Interviewer: The target is ribosome hibernation promoting factor from Bacteroidota: MNYTENYEGIKLDVQAVDIEISDAIQESIRKKIAKLKRHAKKIDSIDVYFKEEANQATNTKSVRMRVGVPGNDVFAQDEGDNWYQLLDNVEDKLVRQLQKK

The starting nanobody is: EVQLVESGGGLVQPGGSLRLSCAASGRISDTGAMGWYRQAPGKGRELVAGILYFFELTGYADSVKGRFTISRDNAKNTLYLQMNSLRPEDTAVYYCAFGEKARTFTSESEFDYWGQGTLVTVSS

Predicted structure:
């Protein structure tokens, strides 16, 4: 399931292969955008990719995220078993990169 | 500066196969996109296949799905297009493209660097 939206002037693109994106996950992404905005002068775009591997016993989920900013974009990813935890971890990595700019 | 050089084009019968290569000189970022485009005589240039490196996403034009496969060899800095079950409609000049900040491979404007092209002719 995929969706795109213009959220508060940011081009948001979310992709999930064979995964239903719940309203709760969508709301979590919006809260993450609000936090990321506090750490960057301008965000042009955010791309989020959810993936699940059926052939693994653990760490079957991965999240990859790109934040488009003037200059070099910032990128983070994580693997685990919980979508919300992965989103939190990826956001923390992105905030750290934005603070170093 | 990045330079792209395509090779592997040629004449092939319908149902045949070809493998195109795109050798890149210089450093190809893991944060951009590469793609194969093609242009038939008298037609506009159209997407064939693309890849977004960071997301490990590949995509194909509907007309080539199931027949063509895009792949990359990072060690050789080379992009490939495996073309199977070729048809006369696949006759075109095939171009390799790279976009350093590309967010998608479906728009030509996302690509900063283009190769010279390699001709593929599929003749019955």
């Amino acid at each position: 399931m995929n969706y795109t939206e213009n959220y508060e002037g940011i081009k948001l693109d979310v992709q999930a292969v064979d995964i239903e994106i719940s309203d709760a996950i969508q709301e979590s992404i919006r809260k993450k955008i609000a936090k990321l905005k506090r750490h960057a002068k301008k965000i042009d775009s955010i791309d989020v990719y959810f993936k699940e591997e059926a052939n693994q016993a653990t760490n079957t989920k991965s999240v990859r995220m790109r934040v488009g900013v003037p200059g070099n974009d910032v990128f983070a990813q994580d693997e685990g078993d919980n979508w919300y935890q992965l989103l939190d971890n990826v956001e923390d990595k992105l905030v750290r990169q934005l603070q170093k700019k | 500066e990045v330079q792209l050089v395509e090779s592997g084009g040629g004449l092939v019968q319908p149902g045949g196969s070809l493998r195109l290569s795109c050798a890149a000189s210089g450093r190809i970022s893991d944060t951009g996109a590469m793609g194969w485009y093609r242009q038939a005589p008298g037609k506009g240039r159209e997407l064939v296949a693309g890849i977004l490196y960071f997301f490990e996403l590949t995509g194909y034009a509907d007309s080539v799905k199931g027949r063509f496969t895009i792949s990359r060899d990072n060690a050789k800095n080379t992009l490939y297009l495996q073309m199977n079950s070729l048809r006369p409609e696949d006759t075109a000049v095939y171009y390799c493209a790279f976009g350093e900040k590309a967010r998608t491979f479906t728009s030509e404007s996302e690509f900063d660097y283009w190769g010279q092209g390699t001709l593929v002719t599929v003749s019955s």

Designer: All structures and outcomes here are computed predictions, not measurements.

Interviewer: Numbering straight along each chain, without an antibody scheme, what does the binder substitution F55L do?

Designer: F55, in CDR2, rests against the target's D47, Y49, R64 and R66. The mutant is predicted to bind far worse and has no reliable placement on the target. Leucine keeps the hydrophobic character but probably cannot cover these strand residues as a flat ring does.

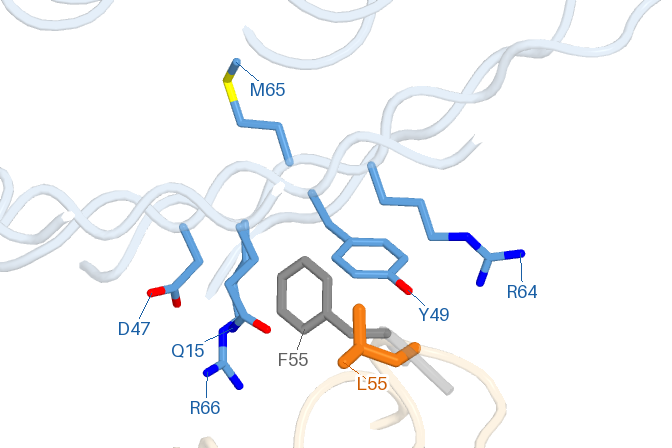
F55L near target D47, Y49, R64 and R66, with the old side chain gray, the new one orange and target residues blue. Here and below, any dashes link polar atoms that lie close in one sampled model; the text follows the consensus of the predictions, so the two can differ.

Interviewer: What about R103Q, in CDR3?

Designer: R103 lies against target S45, hydrogen bonds to it and forms a salt bridge with D47. Glutamine ranks far worse, leaving the pose uncertain. It is shorter and neutral, so lost reach and charge may both matter.

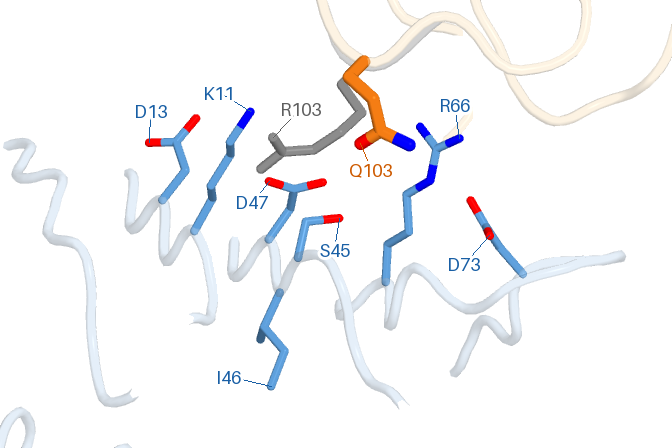
R103Q laid onto the earlier pose, near target S45, D47 and R66.

Interviewer: And L57Y, in CDR2?

Designer: L57 contacts target Y49. This mutant ranks better and becomes the baseline. Y57 still meets Y49, while binder F55 and E56 gain backbone hydrogen bonds to target K51. Binder K101 loses its hydrogen bonds to target R66 and V69. Pairing two aromatic rings may settle CDR2 closer to K51.

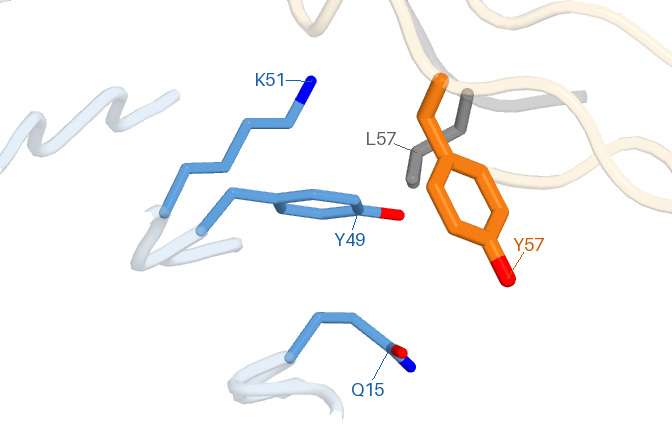
L57Y beside target Q15, Y49 and K51.

Interviewer: With Y57 in place, how does F54H fare?

Designer: F54, also in CDR2, makes a backbone hydrogen bond to target R64 and nestles against R64, M65, F75 and A76. Histidine is predicted to bind far worse, with no dependable pose. Its smaller, polar ring probably suits this largely nonpolar patch poorly.

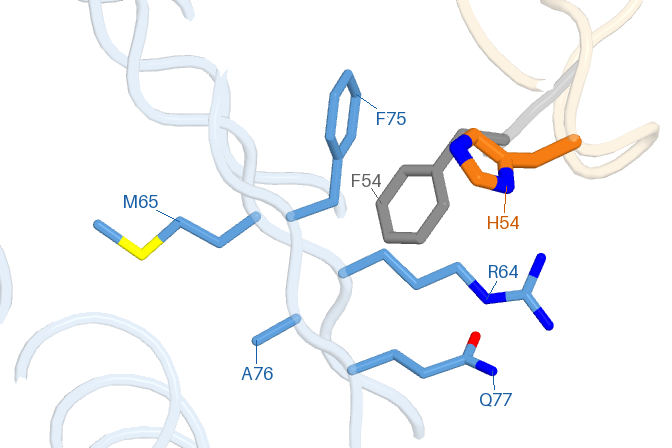
F54H laid onto the earlier pose, near target R64, M65, F75 and A76.

Interviewer: What happens with K101R in CDR3?

Designer: K101 hydrogen bonds to the backbone of target G71 and forms a salt bridge with D73. The mutant ranks about the same, so lysine stays. Arginine keeps both interactions and adds a hydrogen bond to the target's V69 backbone, apparently to little benefit.

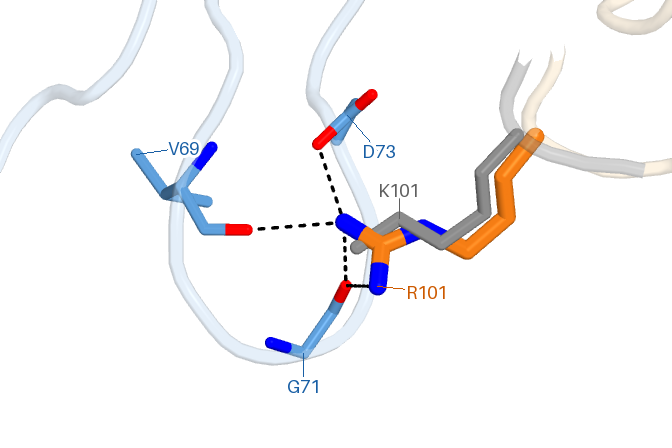
K101R beside target V69, G71 and D73.

Interviewer: How about L52N in CDR2?

Designer: L52 only grazes target Y49. Even so, asparagine ranks far worse and gives no trustworthy complex. So slight a contact does not explain that, though leucine may help support the loop's shape.

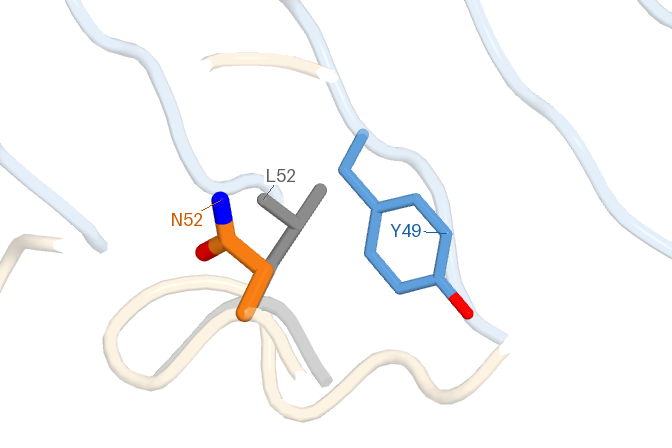
L52N beside target Y49.

Interviewer: What does F55W do?

Designer: F55 now lies across target D47, Y49, R64, M65 and R66, with its backbone hydrogen bond to K51. With tryptophan, the nanobody is predicted to bind far worse, and its position is unresolved. The double ring may be too bulky for this site.

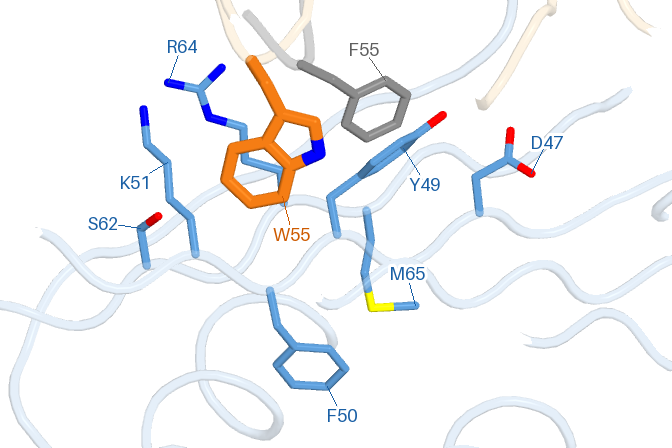
F55W near target D47, Y49, K51, R64 and M65.

Interviewer: And F54Y?

Designer: F54 sits against target R64, M65, F75 and A76. Tyrosine ranks far worse, with no convincing pose. It adds only a hydroxyl, which suggests that the ring tip has little room or no suitable polar partner.

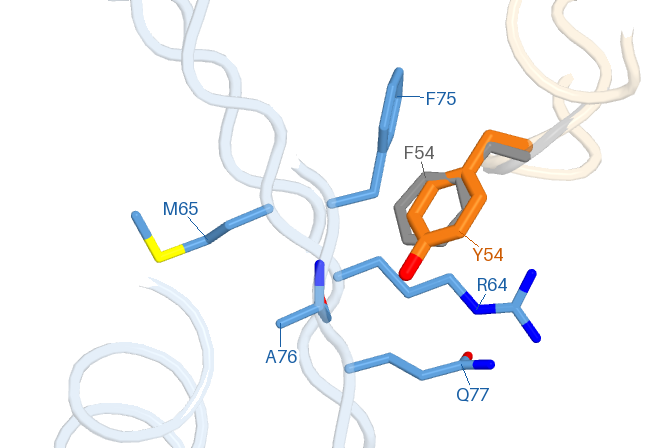
F54Y near target R64, M65, F75 and A76.

Interviewer: What comes of Y53L, in CDR2?

Designer: Y53 has no consistent contact with the target. The mutant is predicted to bind better, so L53 joins Y57 in the baseline. Leucine makes no lasting contact either, but the interface shifts elsewhere. Binder R103 gains a salt bridge with target D44, contact with G68 and a hydrogen bond to the V69 backbone. Binder K101 loses its bonds to target G71 and D73, and binder E56 stops packing against target R64 while keeping their salt bridge. The benefit is probably indirect, through how the loops sit.

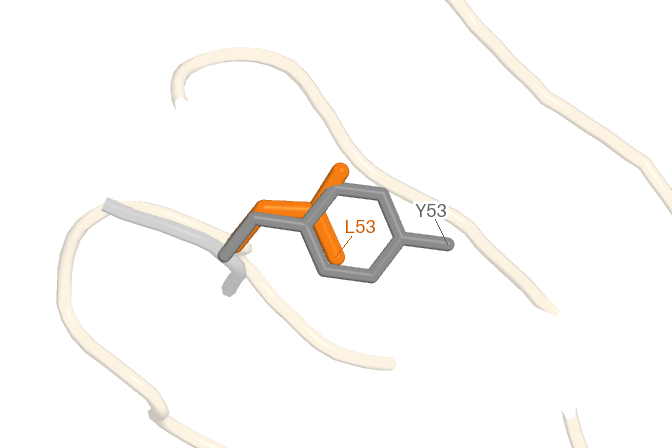
Y53L, with no target residue close enough to be drawn.

Interviewer: On that baseline, what about F54L?

Designer: F54 now touches target R64, F75, A76 and Q77 and retains its backbone hydrogen bond to R64. Leucine ranks far worse, and the complex becomes uncertain. Hydrophobicity alone seems insufficient beside target F75.

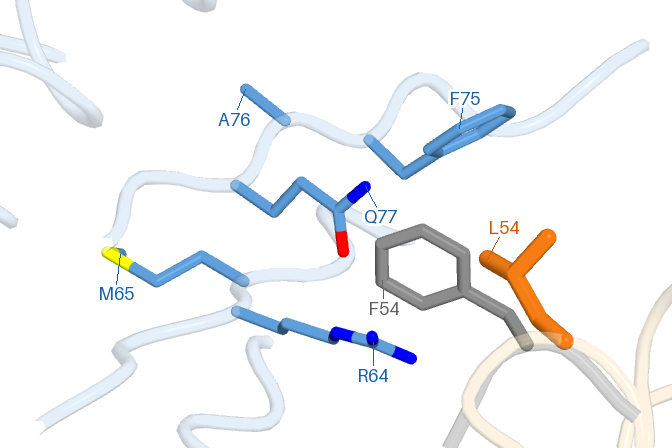
F54L near target R64, F75, A76 and Q77.

Interviewer: How does K101R behave with L53 present?

Designer: Here K101 merely brushes target G71 and N72. The ranking is essentially unchanged, and lysine is retained. Arginine hydrogen bonds to target N72, but bonds from this position to that loop appear to count for little.

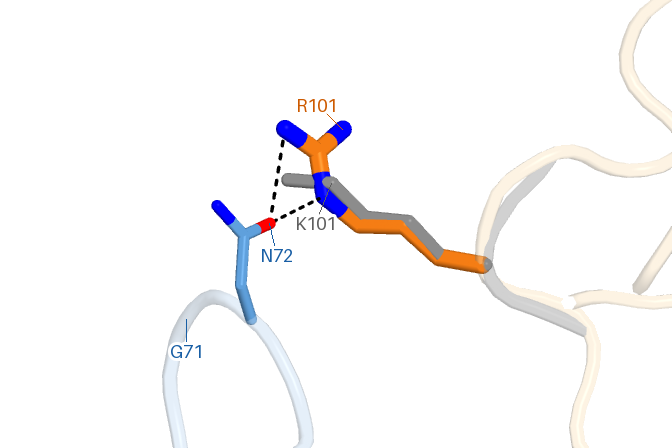
K101R beside target G71 and N72.

Interviewer: What about F54G?

Designer: It removes the ring that meets target R64, F75, A76 and Q77. The mutant is predicted to bind far worse and cannot be placed reliably. Glycine could still form the backbone hydrogen bond, so lost packing or a looser loop is the likelier cause.

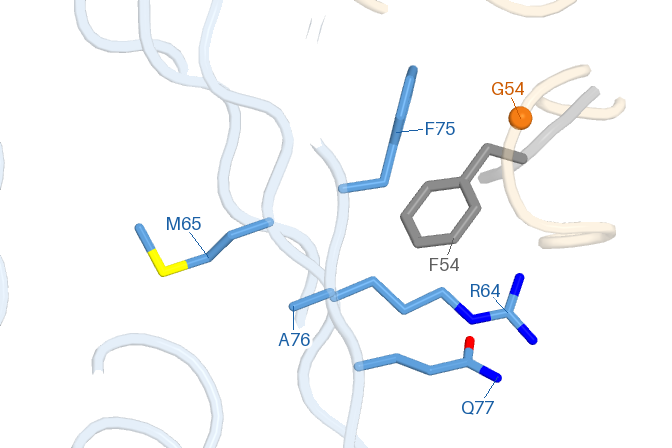
F54G near target R64, F75, A76 and Q77.

Interviewer: And F55W on this baseline?

Designer: F55 still spans target D47, Y49, R64, M65 and R66. Tryptophan again ranks far worse, without a settled pose. The substitution at binder position 53 does not seem to make room for a larger ring.

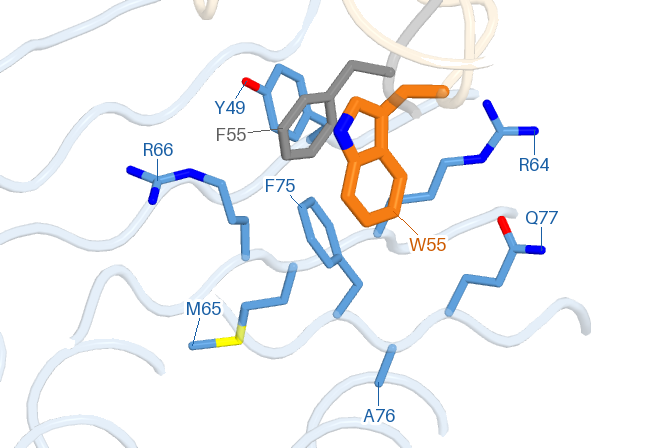
F55W near target Y49, R64, M65, R66 and F75.

Interviewer: How does F54V fare?

Designer: Valine replaces the ring lying against target R64, F75, A76 and Q77. It is predicted to bind far worse, and no clear arrangement emerges. A short, branched side chain probably cannot reach across that patch.

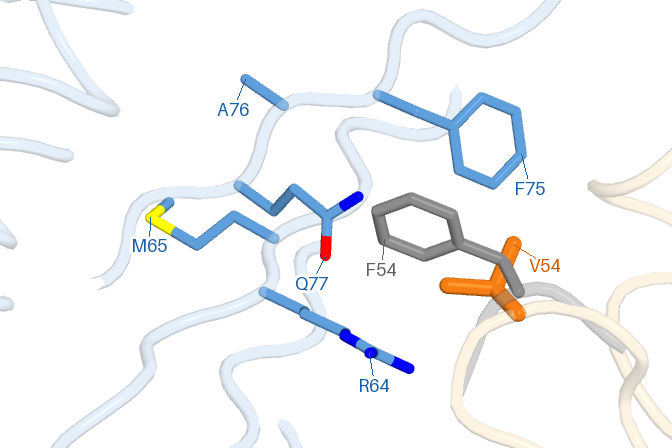
F54V laid onto the earlier pose, near target R64, F75, A76 and Q77.

Interviewer: What does R103K do?

Designer: R103 now forms salt bridges with target D44 and D73, hydrogen bonds to the V69 backbone and leans on G68 and the like-charged R66. Lysine ranks far worse. It stays against R66 but loses both salt bridges, the hydrogen bond and the G68 contact. Positive charge alone appears inadequate: arginine's broad guanidinium group can engage several partners at once, which may offset repulsion from R66.

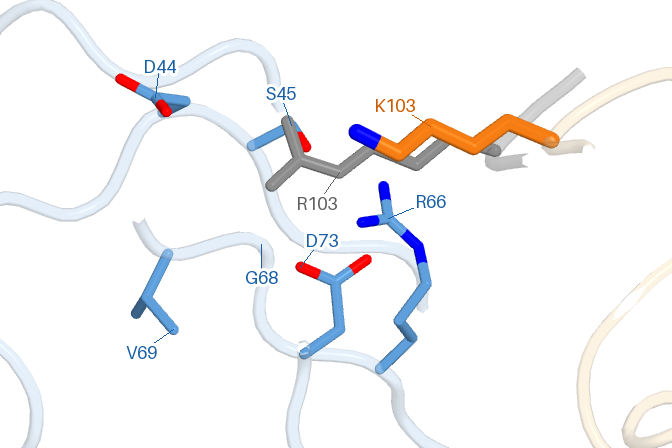
R103K near target D44, R66, G68, V69 and D73.

Interviewer: And F54Q?

Designer: The phenylalanine contacts target R64, F75, A76 and Q77. With glutamine there, the mutant ranks far worse and its placement is doubtful. A flexible, polar amide is presumably a poor substitute for a rigid nonpolar face.

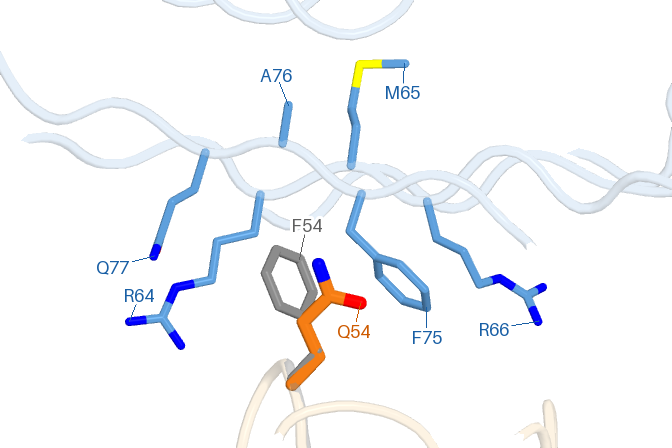
F54Q laid onto the earlier pose, near target R64, F75, A76 and Q77.

Interviewer: What happens with R103Y?

Designer: R103 links target D44, D73 and the V69 backbone while lying against R66 and G68. The tyrosine mutant is predicted to bind far worse, with no credible pose. Tyrosine offers a flat surface but no salt bridges, so it probably cannot reproduce arginine's network.

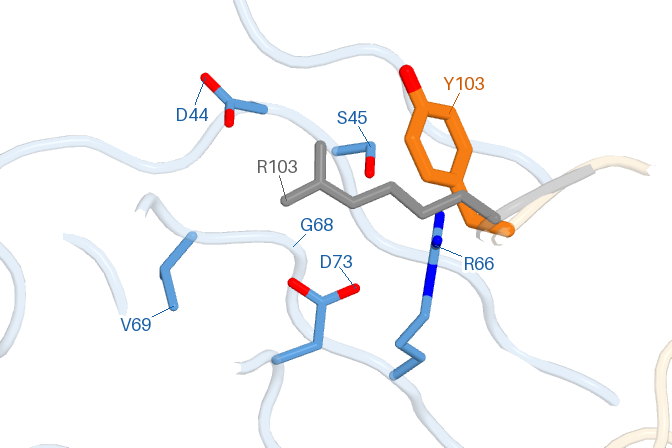
R103Y laid onto the earlier pose, near target D44, R66, V69 and D73.

Interviewer: How about F55I?

Designer: F55 covers target D47, Y49, R64, M65 and R66. Isoleucine ranks far worse, leaving the binding geometry unclear. It lacks an aromatic face, which likely suits the target's tyrosine and arginines.

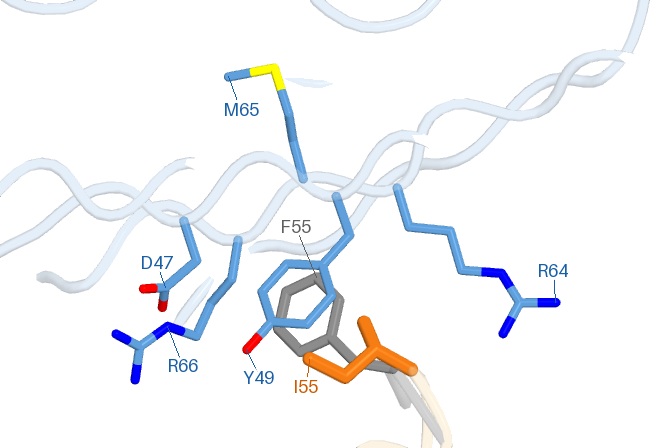
F55I laid onto the earlier pose, near target D47, Y49, R64 and R66.

Interviewer: And F55V?

Designer: F55 has those same contacts, plus its backbone hydrogen bond to target K51. Valine is also predicted to bind far worse, with no reliable complex. It probably leaves too much of that surface uncovered.

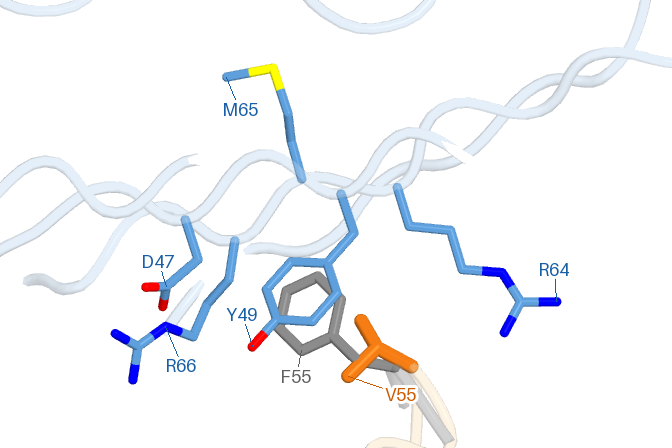
F55V laid onto the earlier pose, near target D47, Y49, R64 and R66.

Interviewer: Which design is best overall?

Designer: The one carrying Y53L and L57Y. It ranks far better than the start, and its predicted interface has moderate confidence. Its sequence is: EVQLVESGGGLVQPGGSLRLSCAASGRISDTGAMGWYRQAPGKGRELVAGILLFFEYTGYADSVKGRFTISRDNAKNTLYLQMNSLRPEDTAVYYCAFGEKARTFTSESEFDYWGQGTLVTVSS

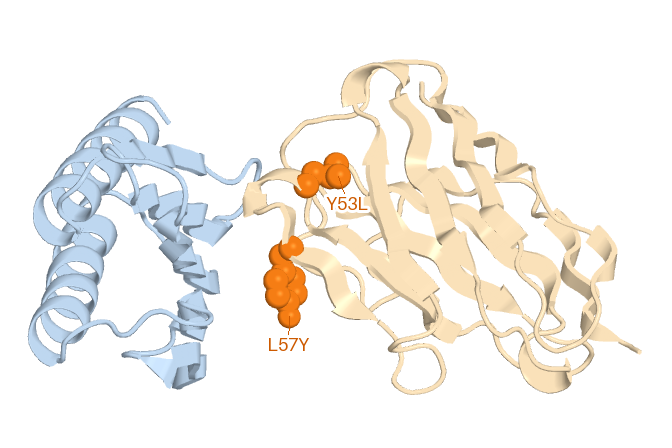
The final complex, with the target pale blue, the binder pale orange and the Y53L and L57Y side chains as orange spheres.

Interviewer: What does this target want from a binder?

Designer: The predictions favor two CDR2 phenylalanines against the target's strands. Binder F54 meets target R64, F75, A76 and Q77, while binder F55 meets target D47, Y49, R64, M65 and R66. In CDR3 they favor arginine at 103, bridging target D44 and D73 and reaching the V69 backbone.

Around that core, tyrosine is preferred to leucine at binder position 57, beside target Y49. Leucine is preferred to tyrosine at 53, and to asparagine at 52, although both positions have little direct contact. Position 101 accepts lysine or arginine about equally. Binder T31 touches target F75 and binder E56 pairs with target R64, but no mutant tests their importance.

The predictions argue against smaller, bulkier or more polar replacements for the phenylalanine pair, and against lysine, glutamine or tyrosine at 103. At these three positions even conservative substitutions rank far worse, which suggests that the side chain's exact shape matters along with its chemical class.